Designing a minibinder for a DUF2853 family protein

A surface that mixes nonpolar and charged side chains poses two problems at once: a binder must shield the oily groups from water while leaving the charges solvated or suitably paired. The site considered here, on a DUF2853 family protein from Hyphomicrobiales, sets leucine, valine and tyrosine among polar residues, many of them positively charged.

Target sequence: MDHLADVKKYTSSVDEKAVQGLAKTYALVMSKADTRYVAASDPEEVTRVVENFCKKKLGRKESDADLANVVKAQCEKMKADRTKSRITVYYLIAEHFKALSMFHPK

Starting binder, 85 residues: SIIEKIIDFVKLLLGEVDYNKVDPEYLDILNEINELVKKIQKSKDKKKIKKLLKKLKKNLKKIKKSIPIFEKVAKKNKPILLKIF

The predicted pose of the binder on its target:
Amino acid sequence: MDHLADVKKYTSSVDEKAVQGLAKTYALVMSKADTRYVAASDPEEVTRVVENFCKKKLGRKESDADLANVVKAQCEKMKADRTKSRITVYYLIAEHFKALSMFHPK
Amino acid sequence: SIIEKIIDFVKLLLGEVDYNKVDPEYLDILNEINELVKKIQKSKDKKKIKKLLKKLKKNLKKIKKSIPIFEKVAKKNKPILLKIF
């Protein structure tokens, strides 16, 4: 999958280093069909994104409700896609929080 | 070969992991395991392969008790596992 091309559908001035870093960090997740996409309509999936990405990876301290609303809002930007790439969802969340530089390769 | 059996064991393990449930801190260890397997498969240098297998064993030990599926896969593959550990 061309992650850069997919991200460019939903946002401008794309941080290519962050796309590269996300693709590397989540390579194993993207290798599996059952984990490469985010099912935004599934409350358990939203909770997993909040806990594992927003809180544990990004270090966010906002309430669970606020974080869930951010996750849902970013997925809504992608509503045209029936299958939402986890890389693109995570990129949009990190962009929202101005945290894309966390994923720049060393 | 025993190296191919070790690689097949690790690939089976990585395929059984539920990445929705793995703590992000262990994802880096799983990524390193996957990269070590790729390097072993591409290398023809026996000394390099031996060093890579030592690194592989070390990383497998880090996830042994932390990844729930590890014990299940290890039980099914006990003869190969005894050669790794």

Every structure and outcome here comes from computing models of the complex and comparing their interfaces, with nothing measured at the bench.

At the start, the binder meets the target through its first two helices and the loop between them. Each candidate carries one or two swaps made on the parent, the best design so far.

1. With isoleucine in place of Ala74, predicted affinity is about the same. This position in the binder's fourth helix makes no lasting contact with the target in either form, so the larger side chain has nothing there to grip. The parent stays.

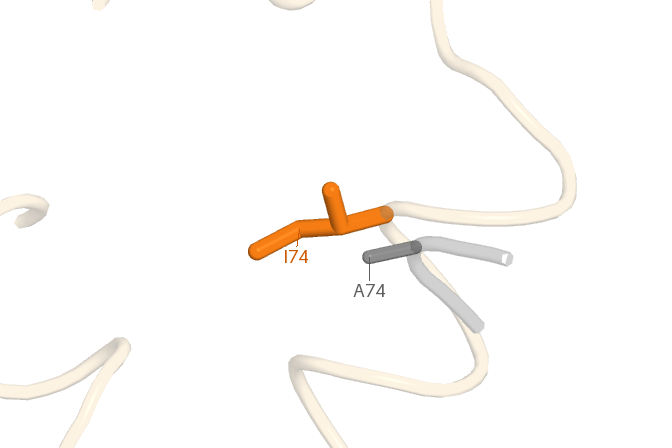
Isoleucine in place of Ala74, with the old side chain gray and the new one orange; target residues are blue in close-ups, though none is near enough to appear here. Dashes in these pictures mark polar contacts in a single prediction; the text counts only contacts that most of the models share.

2. Lysine in place of Gly15, together with aspartate in place of Asn34, is predicted to be helpful. Position 15, in the first helix, keeps its backbone hydrogen bond to target Lys32, and position 34, in the second, still rests on target Leu28. These unchanged contacts do not explain the gain. Aspartate may suit the positive surroundings, but the two effects cannot be separated. This candidate becomes the parent.

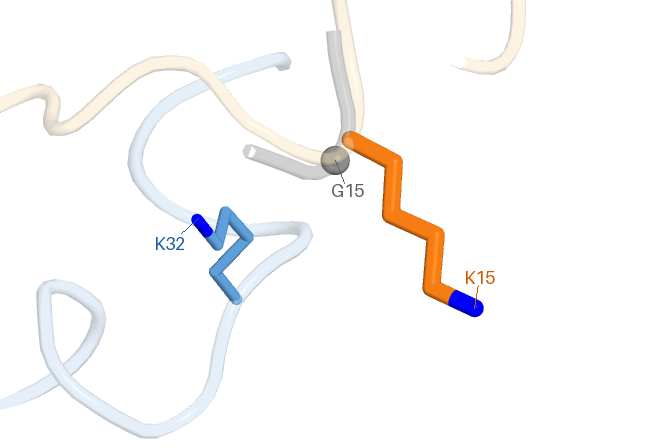
Lysine in place of Gly15, with target Lys32.

3. Glutamine in place of Leu14 and aspartate in place of Leu30 give a much lower predicted affinity. The leucines, in the first and second helices, only graze target Leu28, yet without them the binder cannot be placed reliably on the target. They may support the binder's own hydrophobic packing, a job polar side chains do poorly. Neither swap is kept.

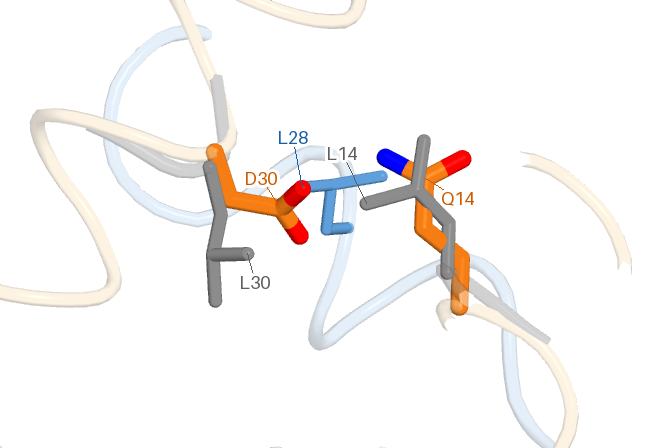
Glutamine in place of Leu14 and aspartate in place of Leu30, overlaid on the parent's pose beside target Leu28.

4. Tyrosine in place of Leu27, with isoleucine in place of Leu30, is predicted to be very harmful. In the parent, Leu27 of the second helix nestles against target Tyr26 and Val29; the candidate has no dependable binding arrangement. A bulky ring and a side chain branched close to the backbone might each disturb the fit, although both are largely nonpolar. The parent stands.

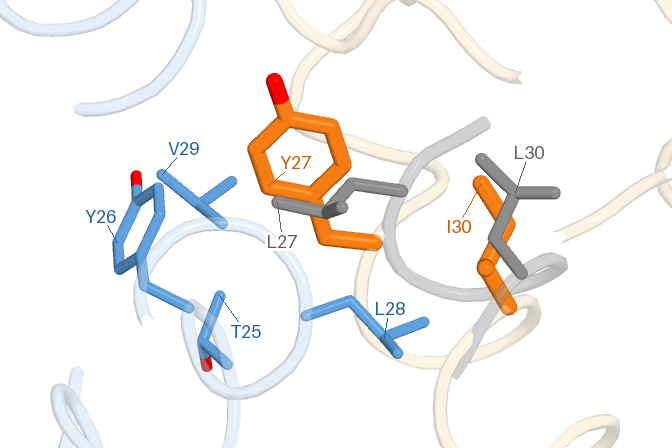
Tyrosine in place of Leu27 and isoleucine in place of Leu30, with target Thr25, Tyr26, Leu28 and Val29.

5. With methionine in place of Leu27 and alanine in place of Leu30, predicted affinity is far lower. Again no trustworthy complex emerges. Methionine is more flexible than leucine and alanine is smaller, which suggests that this pair of positions needs a particular shape as well as hydrophobic character. Both leucines remain.

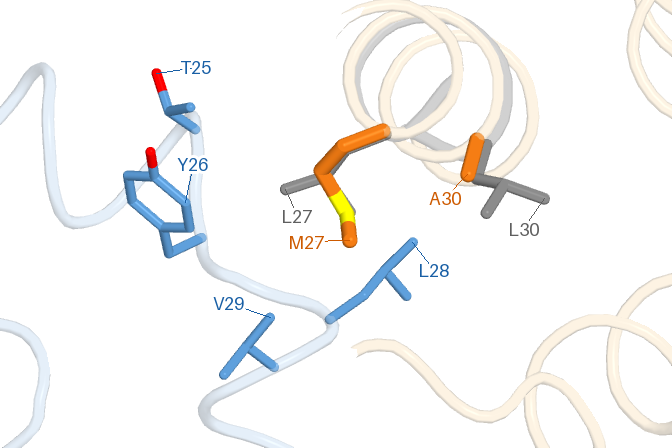
Methionine in place of Leu27 and alanine in place of Leu30, with target Thr25, Tyr26, Leu28 and Val29.

6. Alanine in place of Leu14, combined with arginine in place of Tyr19, is predicted to do great harm. The parent's Tyr19 reaches from the loop to lie against target Leu28, Val29, Lys32 and Thr35, whereas the candidate's position on the target is uncertain. Trading that ring for a positive charge near a lysine is a plausible cause, though shortening Leu14 may contribute. Both swaps are dropped.

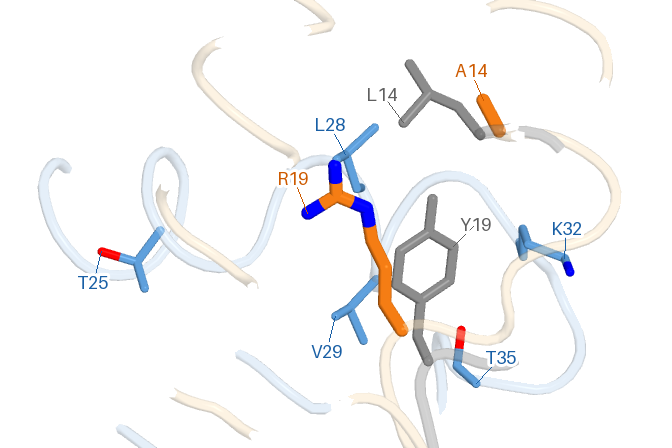
Arginine in place of Tyr19 and alanine in place of Leu14, overlaid on the parent's pose with target Thr25, Leu28, Val29, Lys32 and Thr35.

7. This candidate has lysine in place of Asn20 and asparagine in place of the binder's Asp34, and its predicted affinity is lower. In the loop, Asn20 lies against target Arg48 and makes a backbone hydrogen bond to target Asn52. Lysine loses that bond and leans on target Thr35 and Arg48, bringing two positive charges together. Position 34 still touches target Leu28 but gives up its charge. Either swap could be responsible, and the parent stays.

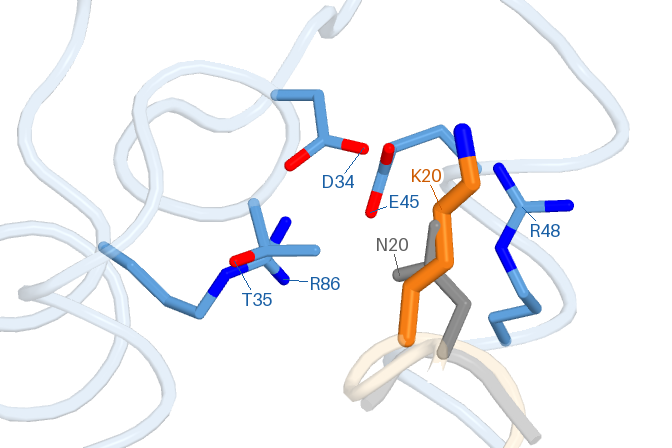
Lysine in place of Asn20, with target Asp34, Thr35, Glu45, Arg48 and Arg86.

8. With glutamine in place of both Glu4 and Tyr26 of the binder, predicted affinity is higher. Neither position, in the first and second helices respectively, holds a steady contact before or after. Elsewhere, binder Asn20 gains a hydrogen bond to target Arg48 and binder Pro24 settles against target Lys57, while binder Asp23 loses its salt bridge to target Lys56. The benefit therefore seems indirect and cannot be assigned to one swap. Both are carried forward.

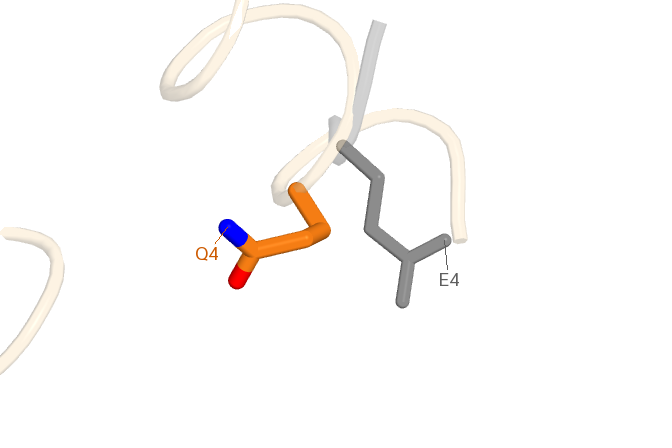
Glutamine in place of Glu4, with no target residue near enough to draw.

9. Tyrosine in place of Leu27 and glycine in place of Asp28 are together predicted to be very harmful. The tyrosine hydrogen-bonds to the backbone of target Thr25 and touches target Tyr26 and Leu28, but leucine's contact with target Val29 is gone. Target Lys57 loses both its packing against binder Pro24 and its faint contact with binder Asp28. The new hydrogen bond apparently cannot offset the altered packing or glycine's tendency to loosen a helix. The parent is retained.

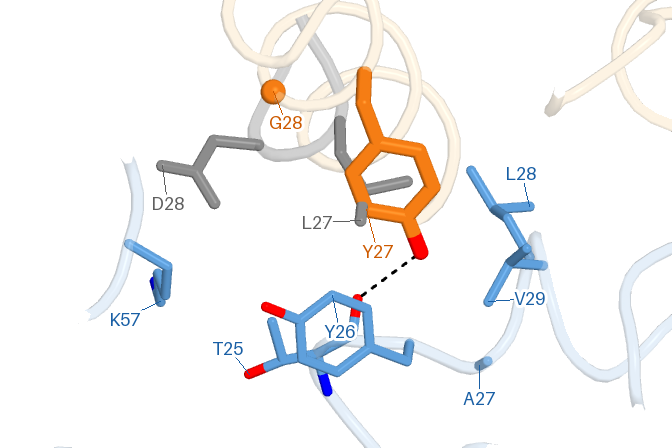
Tyrosine in place of Leu27 and glycine in place of Asp28, with target Thr25 through Val29 and Lys57.

10. Lysine in place of Asn20, now alone, is predicted to be harmless. The hydrogen bond to target Arg48 disappears, but packing against that residue persists. This hints that losing binder Asp34 was the costlier part of candidate 7, although the parent has changed since then. With no gain, the swap is not adopted.

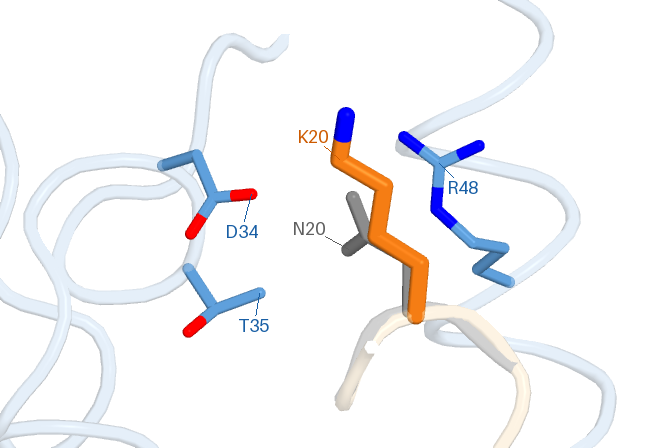
Lysine in place of Asn20, with target Asp34, Thr35 and Arg48.

11. For glutamate in place of Leu30 and valine in place of Asn31, predicted affinity is much lower. Asn31, in the second helix, hydrogen-bonds to the backbone of target Thr25; valine's side chain cannot, and meets target Leu28 instead. Glutamate, like the leucine before it, only brushes Leu28. Binder Asp28 gains a salt bridge to target Lys57, but binder Leu14 leaves target Leu28 and binder Asn20 loses its bond to target Arg48. Both the missing amide and the new charge are suspects, and neither swap survives.

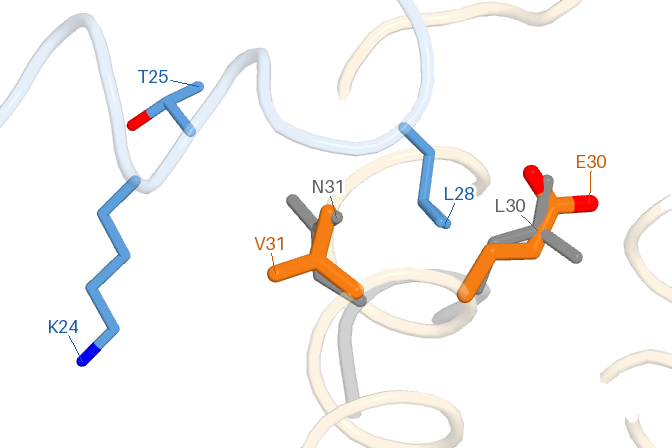
Valine in place of Asn31 and glutamate in place of Leu30, with target Lys24, Thr25 and Leu28.

12. Glutamine in place of Glu16 leaves predicted affinity essentially unchanged. Acid and amide alike make only glancing contact from the first helix to target Lys32, so the opposite charges seem to contribute little. The parent keeps its glutamate.

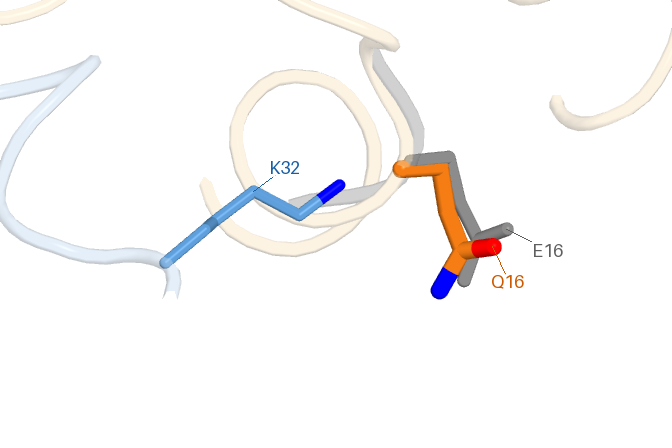
Glutamine in place of Glu16, with target Lys32.

13. Leucine in place of Lys78 is predicted to be helpful. Neither residue engages the target from this position in the fourth helix, and elsewhere binder Leu14 ceases to pack against target Leu28. The contacts do not account for the improvement, which might arise within the binder's own fold. This candidate becomes the parent.

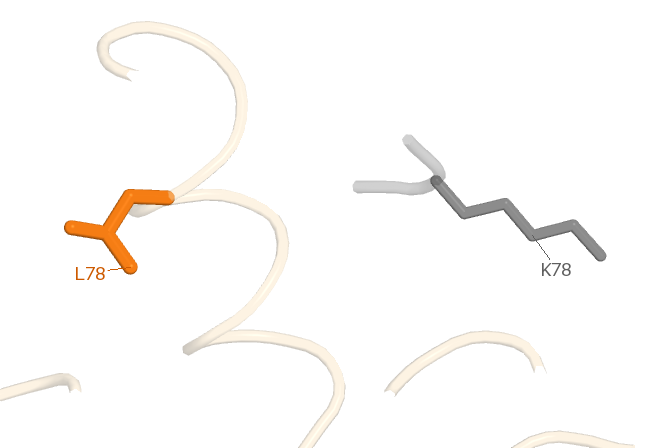
Leucine in place of Lys78, with the old binder laid onto the new pose and no target residue within drawing range.

14. With tryptophan in place of Asp23 and glutamate in place of the binder's Asp34, predicted affinity is lower. Tryptophan presses from the loop onto target Asn52 and Lys56, which aspartate scarcely reaches, but binder Pro24 loses its own contact with Asn52. Glutamate still lies on target Leu28. The large ring may displace the proline, or the longer acid may fit less well. The parent stands.

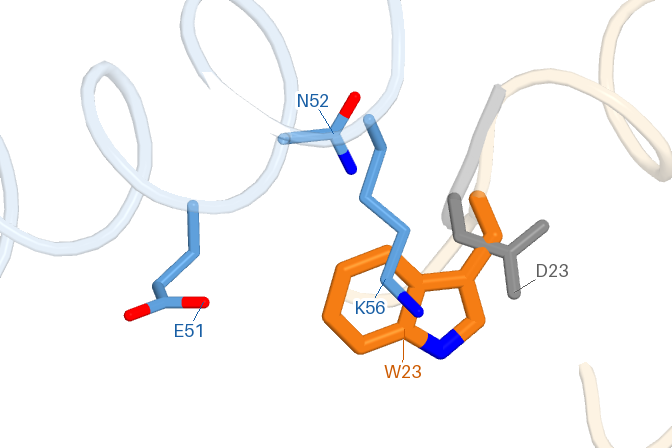
Tryptophan in place of Asp23, with target Glu51, Asn52 and Lys56.

15. Glutamine in place of Glu35 is predicted to be harmless. A marginal contact between this second-helix position and target Lys24 disappears, and was evidently worth little. The parent is unchanged.

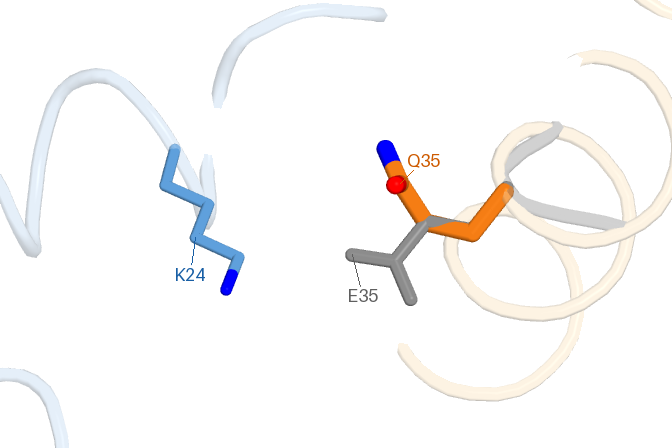
Glutamine in place of Glu35, with target Lys24.

16. Arginine in place of Tyr19, paired with threonine in place of Val22, makes predicted affinity far lower. No convincing complex is found. Of the two loop residues, Val22 only skims target Asn52, while Tyr19 covers the patch around target Leu28 and Val29. Together with candidate 6, this points to the lost ring, though neither candidate isolates it. Both swaps are discarded.

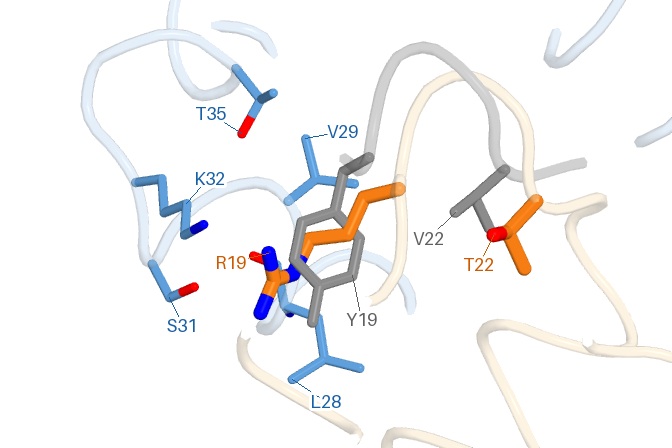
Arginine in place of Tyr19 and threonine in place of Val22, with target Leu28, Val29, Ser31, Lys32 and Thr35.

17. Tryptophan in place of Leu30 and glutamate in place of the binder's Asp34 are predicted to be very harmful as a pair. Position 30 still grazes target Leu28 and position 34 still rests on it, while binder Leu14 and Asn20 gain contacts with target Leu28 and Thr35 respectively. The loss is not explained by these contacts; tryptophan may be too large for the binder's local packing. The parent stays.

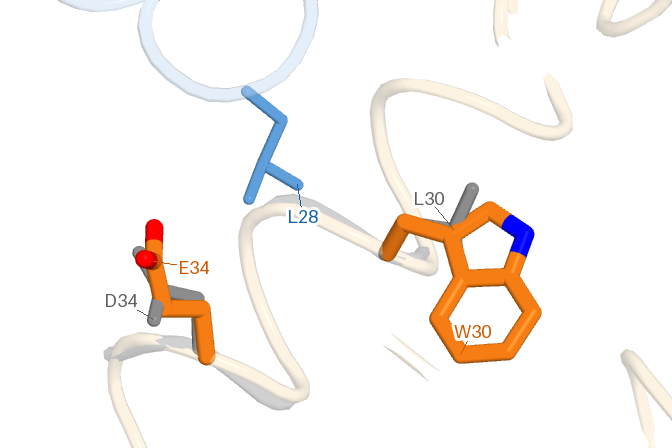
Glutamate in place of binder Asp34 and tryptophan in place of Leu30, with target Leu28.

The best design is candidate 13, whose predicted affinity is much higher than that of the start and whose interface is modelled with confidence. It carries Gln4, Lys15, Gln26, Asp34 and Leu78.

Final sequence: SIIQKIIDFVKLLLKEVDYNKVDPEQLDILNEIDELVKKIQKSKDKKKIKKLLKKLKKNLKKIKKSIPIFEKVAKKNLPILLKIF

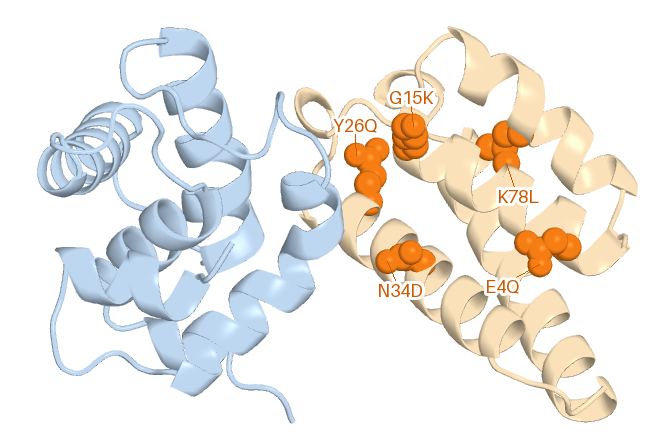
The final complex, with the target pale blue, the binder pale orange and the side chains that differ from the start as orange spheres.

For this target, the predictions favor a binder that fits closely over the nonpolar patch: an aromatic Tyr19 against target Leu28, Val29, Lys32 and Thr35, an aliphatic Leu27 against target Tyr26 and Val29, and Leu30 beside it in apparent support. Around them, they favor a compact Pro24 against target Asn52, Lys56 and Lys57, the amide of Asn31 bonded to the backbone of target Thr25, and probably a short acid at position 34. Binder Lys15 and Val17 hold target Lys32 through backbone hydrogen bonds, and position 20 accepts asparagine or lysine against target Arg48.

The predictions disfavor arginine at binder position 19 and every replacement tried for Leu14, Leu27, Leu30 or Asn31, although all of that evidence comes from paired swaps. Added bulk and extra contacts are no assurance of higher predicted affinity. The favored course is to preserve the central side chains and seek gains at the rim of the interface or away from it.